Client: The target is an AraC-type arabinose-binding/dimerisation domain-containing protein from Loigolactobacillus: MKILLANDRLDTQAEPLLKEKKQVITHLHLAGQTVIPMQKSAMTVTVVPVHGRVVFATANDKTEIYPGKVVVMLPNEAHRLEALEDSDVIMIHYKLAE

The starting binder is: SEDELIDKLAEEVLENYFGKNFSEIKNAKEAFIAAINILINVVDLYGDKYSKKFVEKLAIKIAKIVIKEAGDRVDAEELLKKLKKFIKFLLQ

Structure prediction before any mutation:
């Protein structure tokens, strides 16, 4: 069992939580109005908001996410994030087992 | 050469996974987050194909390109130091 704690006083905009062969977990702290530009991932990406409110956009869809509302992106789905307020998200990049 | 391959792969990764969205980066915080997302992909794409030393050189090349494109919006020396620390985390 591995326990990962996100730093609630993060003074950087991203902190590594876990690196495994098929999984990377990071915590992002996004000050309000922070934009992460449209980009893709070769891995599956799950975004778990733990504080605040973030606009999550793909090429065709746009939604707000907040604690309790999780998005999952398939490989090569382009995505953009914009924090509406000070926000914290857990980003999980992973490959599914076959 | 190795340097020529690194330049080619860096260009391909940025073109395929980030495109031309550098103008949206407003400051060092946004540059750092954009860069780490790209670097996670680099390790996934090439970590099993090339040596750790090669992948590290490729990752540093990509980090330097992101910093160059951000220009005076970032402190290049400070941001590179932070990105190198993250690269070491990814390659452990």
């Amino acid at each position: 069992m591995k326990i990962l704690l996100a730093n609630d006083r993060l003074d950087t905009q991203a902190e590594p939580l876990l690196k495994e062969k098929k999984q990377v977990i990071t915590h992002l702290h996004l000050a309000g109005q922070t934009v992460i530009p449209m980009q893709k991932s070769a891995m599956t990406v799950t975004v778990v908001p733990v504080h605040g409110r973030v606009v999550f956009a793909t090429a065709n869809d746009k939604t707000e996410i907040y604690p309790g509302k999780v998005v999952v992106m398939l490989p090569n789905e382009a995505h953009r994030l914009e924090a509406l307020e000070d926000s914290d998200v857990i980003m999980i990049h992973y490959k599914l087992a076959e | 050469s190795e340097d020529e391959l690194i330049d080619k792969l860096a260009e391909e990764v940025l073109e395929n996974y980030f495109g031309k969205n550098f103008s949206e980066i407003k400051n060092a915080k946004e540059a750092f987050i954009a860069a780490i997302n790209i670097l996670i992909n680099v390790v996934d794409l090439y970590g099993d194909k090339y040596s750790k030393k090669f992948v590290e050189k490729l990752a540093i090349k990509i980090a330097k390109i992101v910093i160059k494109e951000a220009g005076d919006r970032v402190d290049a020396e400070e941001l590179l130091k932070k990105l190198k620390k993250f690269i070491k985390f990814l390659l452990q």

Consultant: Every structure and effect here is computed, not measured, with outcomes resting on how a prediction model rates the interface.

Client: What do Y17E, K29S and F32R do together?

Consultant: Binder Tyr17 lies against the target's Lys40, Ser41 and Ala42, Lys29 against Gln13, and Phe32 against Ala14. The mutant ranks about level with the start, which remains the current lead. Glu17 loses the packing but keeps a backbone-to-backbone hydrogen bond with target Lys40, and Arg32 bonds to Ala14's backbone. Both aromatic rings seem replaceable.

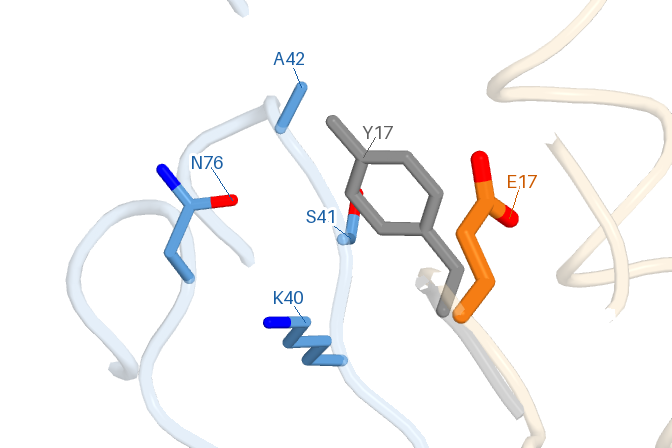
Y17E beside target Lys40, Ser41 and Ala42, with the old side chain gray, the new one orange and target residues blue. In every panel, a dashed line is a polar contact in that particular model; a bond that most other predictions lack is treated as absent in the text.

Client: And F18Y, E30A and F89M?

Consultant: Phe18 touches target Pro37 and Gln39, Glu30 bonds to Val35's backbone, and Phe89 covers Pro16, Leu18 and Lys19. This mutant ranks worse. Tyr18 keeps its partners, but Ala30 cannot make the bond and Met89 reaches only Pro16. Either loss could be responsible.

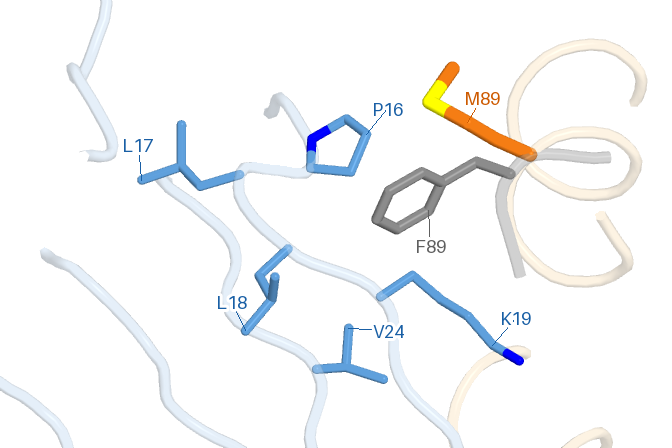
F89M near target Pro16, Leu18 and Lys19.

Client: What about Y17Q, F18K and E24Q?

Consultant: Tyr17 and Phe18 line the target's Pro37 to Ala42 stretch, while Glu24 touches Pro37 and forms a salt bridge with Arg80. Affinity is expected to fall sharply. Both glutamines make little contact, and Lys18 puts a positive charge near target Lys40, where repulsion may add to the lost packing.

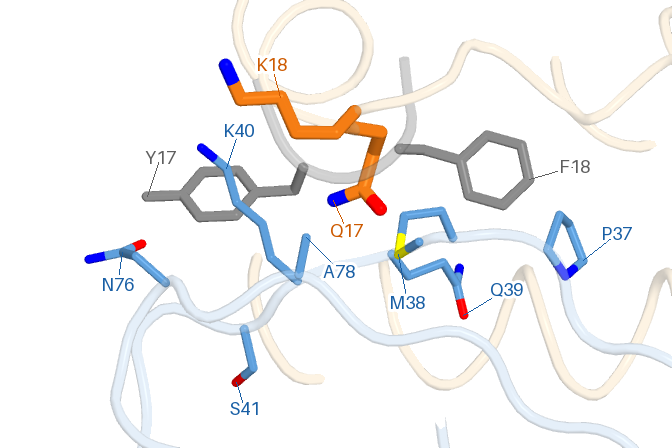
Y17Q and F18K near target Pro37, Gln39 and Lys40.

Client: F32Y alone?

Consultant: Phe32, in the second helix, rests on target Ala14. The ranking hardly moves. Tyrosine keeps that contact and adds Gln13, so there appears to be room for a hydroxyl but little reward.

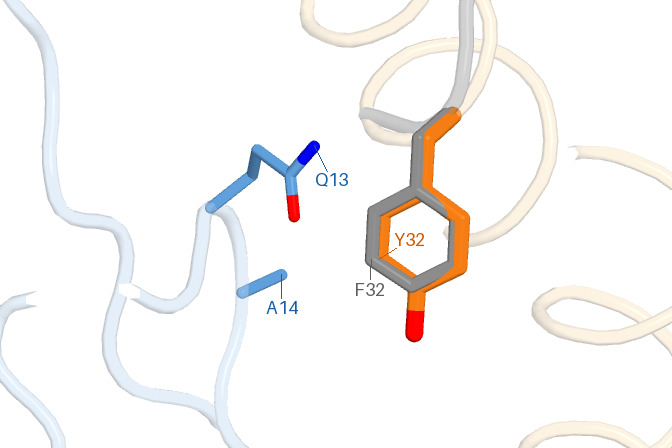
F32Y beside target Gln13 and Ala14.

Client: How about I40F, N41L and F89I?

Consultant: Ile40 sits against target Val24 and His93, Asn41 hydrogen-bonds with Lys40, Ser41 and Ala42, and Phe89 covers the strand around Leu18. The mutant ranks far worse, and the model cannot place it confidently. Crowding or lost hydrogen bonds are plausible causes, but no single change can be blamed.

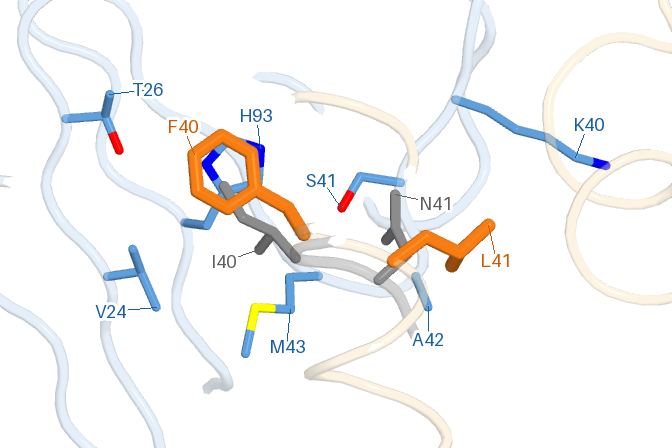
I40F and N41L near target Val24, His93 and Ser41.

Client: What does K29H do?

Consultant: Lys29 leans on target Gln13. Predicted affinity is essentially unchanged. Histidine bonds to target Thr34 and the backbones of His29 and Ala31, but binder Ile33 loses target Leu28, so gains and losses may cancel.

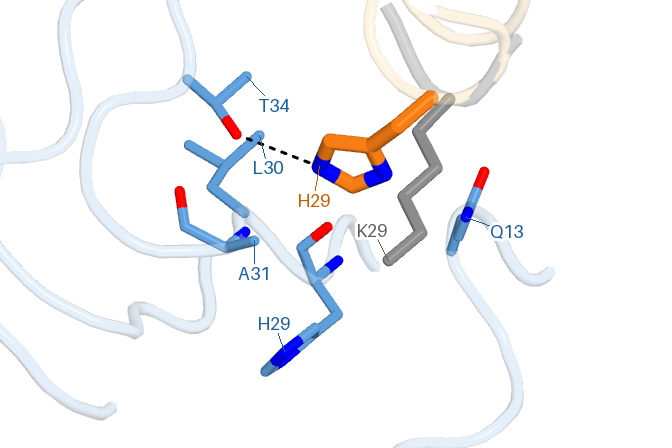
K29H with target Gln13, His29, Ala31 and Thr34.

Client: And I33M?

Consultant: Ile33 nestles among the target's Gln13, Leu28 and Ile36. This ranks about the same. Methionine keeps those partners and adds Leu30, suggesting that a flexible hydrophobic chain also suits this largely nonpolar patch.

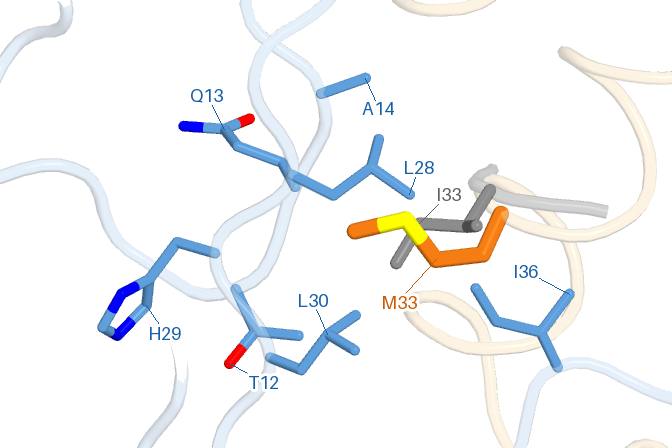
I33M among target Gln13, Leu28, Leu30 and Ile36.

Client: What happens with Y17M, F18I and L90K?

Consultant: Tyr17 contacts target Lys40 through Ala42, Phe18 contacts Pro37 and Gln39, and Leu90 contacts Val24. The combination is expected to reduce affinity. Met17 retains only its backbone bond, Ile18 loses Pro37, and Lys90 trades Val24 for Lys19. Since Glu17 is tolerated with just that bond, the lost nonpolar contacts at 18 and 90 are likelier causes.

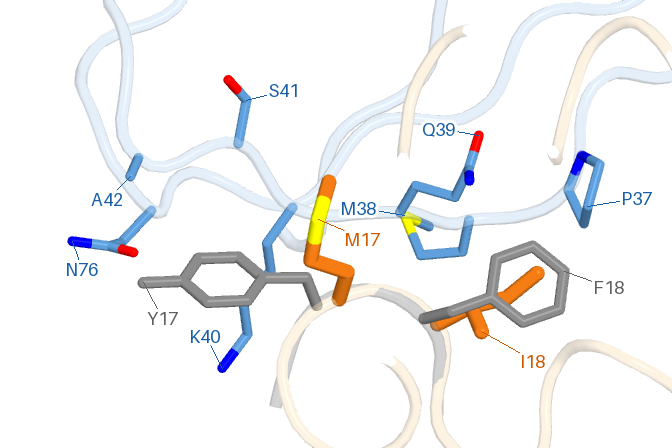
Y17M and F18I near target Pro37, Gln39 and Lys40.

Client: I33T, K82I and L90P?

Consultant: Ile33 occupies the target's Leu28 patch, Lys82 grazes Thr12, and Leu90 meets Val24. The ranking drops steeply, and no reliable binding arrangement emerges. Threonine offers less hydrophobic surface and proline may disrupt the last helix, though neither is tested alone.

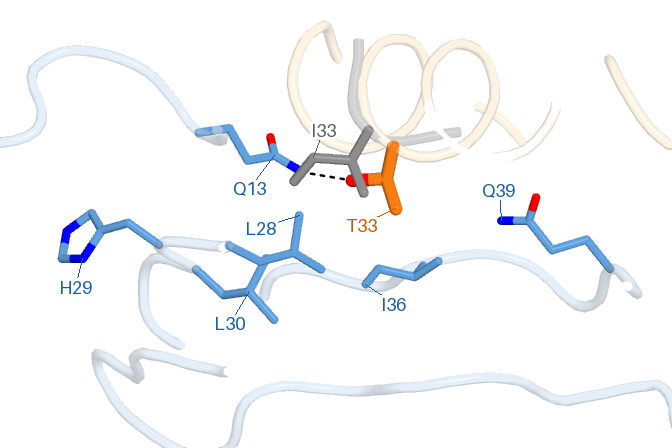
I33T near target Gln13, Leu28 and Ile36.

Client: What about A34W with I36M?

Consultant: Binder Ala34 only brushes target Pro37 and Gln39, and binder Ile36 brushes Ala14 and Leu28. No real shift in affinity is expected. Trp34 settles on Gln39 and Met36 on Thr26 and Leu28, but binder Phe18 loses Pro37, perhaps offsetting the gain.

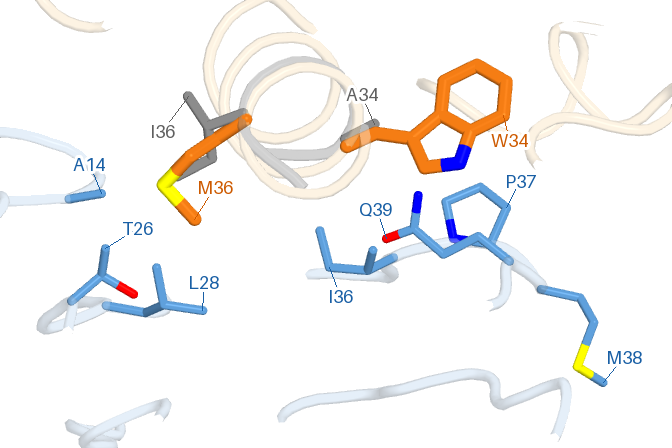
A34W and I36M near target Thr26, Leu28 and Gln39.

Client: And K29E with A34S?

Consultant: Lys29 touches target Gln13, and Ala34 lies just off Pro37 and Gln39. The pair ranks better and becomes the current lead. Glu29 has no consistent partner, Ser34 makes only glancing contact, and binder Glu24 loses its salt bridge, so the contacts do not explain the improvement.

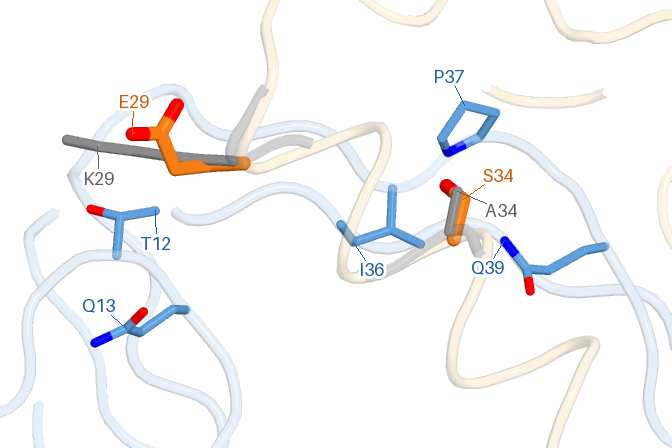
K29E and A34S near target Gln13, Pro37 and Gln39.

Client: From there, E24Y, E29Q and F89Y?

Consultant: Glu24 rests on target Pro37, Glu29 has no regular partner, and Phe89 covers Pro16, Leu18 and Lys19. The mutant ranks alongside the current lead, which stays. Tyr24 keeps Pro37, Gln29 bonds to Thr34, and Tyr89 holds Pro16 and Lys19 while bonding to the target's backbone. Either aromatic ring seems acceptable at 89.

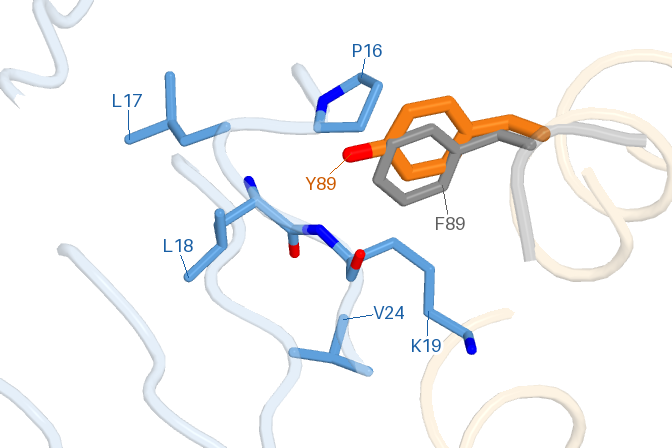
F89Y beside target Pro16, Leu18 and Lys19.

Client: N21G, I36S and N41D?

Consultant: Asn21 bonds to the backbone of target Met38, Ile36 skims Ala14, Thr26 and Leu28, and Asn41 bonds to Ser41 and Ala42. Again the ranking holds steady. Gly21 gives up its bond and Ser36 makes little contact, while Asp41 preserves both bonds, probably because it resembles asparagine in size and polarity.

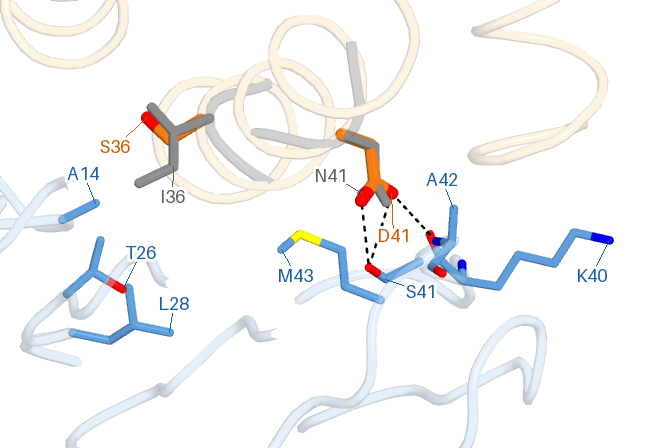
N41D and I36S near target Ala14, Ser41 and Ala42.

Client: What does N37L do?

Consultant: Asn37, midway along the second helix, scarcely reaches target Ile36, Gln39 and His93. This change is expected to enhance affinity and joins the current lead. Leucine packs against Gln39 and Met91, and binder Lys82 gains a bond to target Gln13. A nonpolar side chain probably fills this partly hydrophobic space better than an amide.

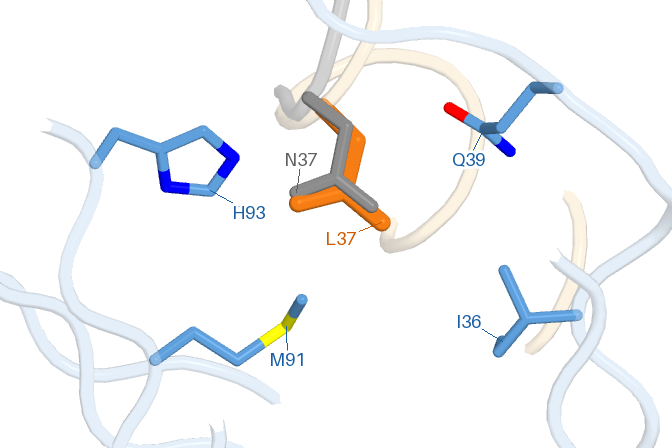
N37L among target Ile36, Gln39, Met91 and His93.

Client: And Y17L?

Consultant: Tyr17 spans target Lys40, Ser41 and Ala42. The mutant ranks much the same and is not kept. Leucine retains the backbone bond and packs on Lys40 alone, again suggesting that the ring is dispensable.

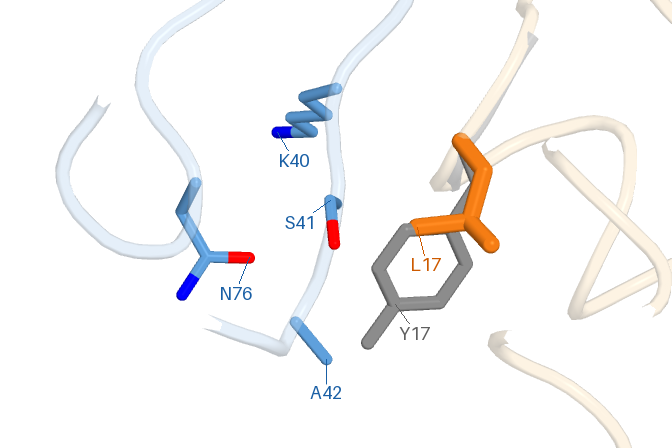
Y17L beside target Lys40, Ser41 and Ala42.

Client: How do N21I, D44L and L45R fare?

Consultant: Asn21 bonds to target Met38, Asp44 touches Met43 and pairs with Lys95, and Leu45 rests on Ala42. A large reduction in affinity is expected. The binder docks differently, with Leu44 against target Gln23 and Tyr94, and neither Ile21 nor Arg45 holds a contact. Gly21 is tolerated, so losing the salt bridge and neighboring packing may matter more.

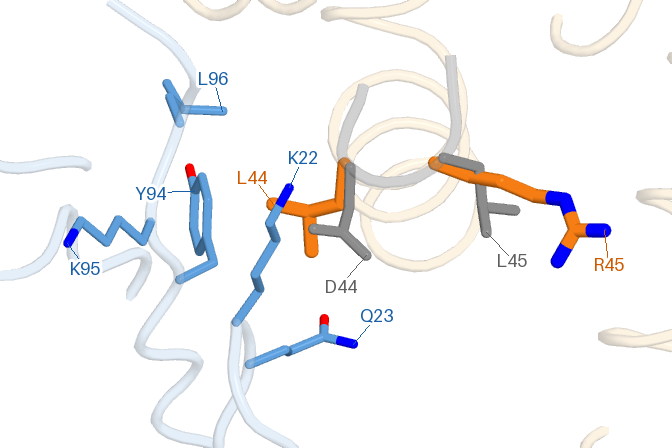
D44L and L45R near target Gln23, Tyr94 and Lys95, with the old binder laid onto the new pose.

Client: I33Y with I36R?

Consultant: Ile33 contacts target Gln13, Leu28 and Ile36, while binder Ile36 sits loosely by Thr26 and Leu28. This ranks far worse. Yet Tyr33 touches more of the target, and Arg36 bonds to Thr26. Extra bulk or a charge against Leu28 may be costly, though the contacts alone do not show why.

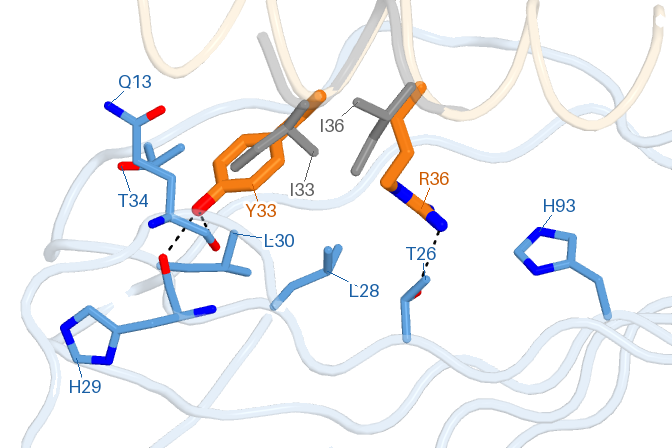
I33Y and I36R near target Thr26, Leu28 and His29.

Client: What about N41F and K82I?

Consultant: Asn41 bonds to the backbones of target Lys40 and Ala42, and Lys82 to Gln13. The pair is expected to reduce affinity greatly. Phe41 merely leans on Ala42, and Ile82 finds no lasting partner. Neither side chain can hydrogen-bond, which may explain the drop.

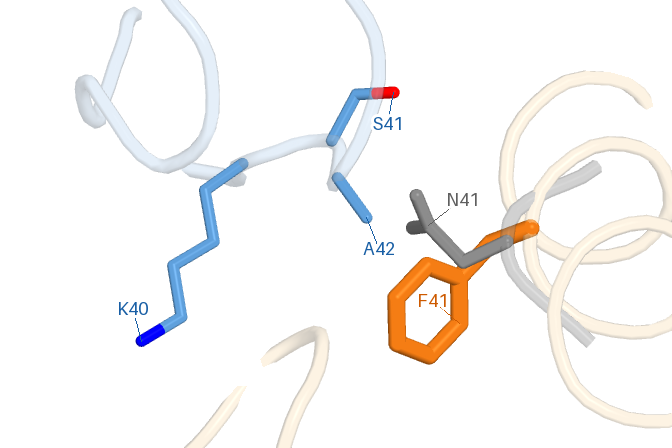
N41F beside target Lys40, Ser41 and Ala42.

Client: And Y17L, I36T and N41S together?

Consultant: Tyr17 and Asn41 both engage the target's Lys40 to Ala42 loop, and binder Ile36 hovers near Ala14. The mutant ranks better, so all three changes carry forward. Leu17 keeps Lys40, Thr36 packs on Ala14, and binder Ser41 bonds to target Ser41 and Ala42's backbone. Y17L is neutral alone, so the smaller polar residues may supply the gain, separately or in combination with it.

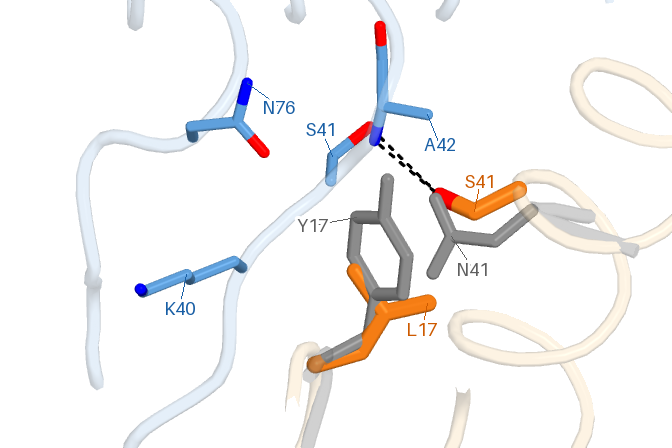
Y17L and N41S beside target Lys40, Ser41 and Ala42.

Client: Which design is best overall?

Consultant: That one, carrying Y17L, K29E, A34S, I36T, N37L and N41S. It ranks far better than the start, with a confidently predicted interface: SEDELIDKLAEEVLENLFGKNFSEIKNAEEAFISATLILISVVDLYGDKYSKKFVEKLAIKIAKIVIKEAGDRVDAEELLKKLKKFIKFLLQ

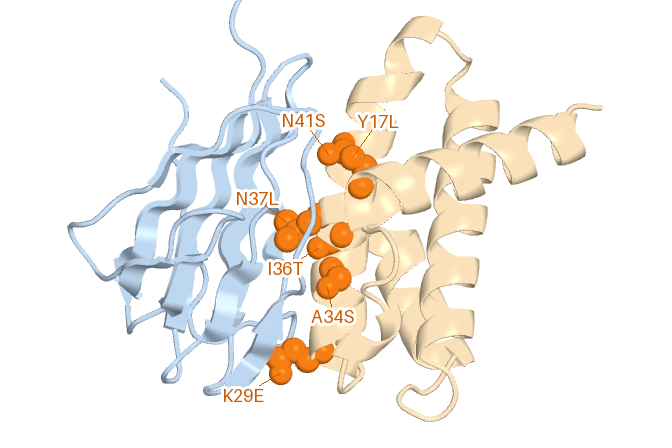
The final complex, with the target pale blue, the binder pale orange and side chains that differ from the start as orange spheres.

Client: So what does this target want from a binder?

Consultant: The predictions favor a second helix with medium-sized hydrophobic residues facing the target's strands: isoleucine or methionine at 33 by Leu28, leucine at 37 by Gln39, and Ile40 by Val24 and His93. Toward the target's loop, they favor a small polar residue at 41 and a backbone bond from 17, whose side chain can vary. Leu37 is the only individually demonstrated improvement; Glu29, Ser34 and Thr36 arrive in combinations.

Evidence from combined changes also favors keeping Phe18 on target Pro37, Glu30 by Val35, Asp44 paired with Lys95, Leu45 on Ala42, Lys82 near Gln13, an aromatic at 89 over Pro16, and Leu90 on Val24. It argues against large nonpolar residues at 41, positive charges at 18 or 36, threonine or tyrosine at 33, and proline at 90. Extra contacts alone do not guarantee better predicted affinity.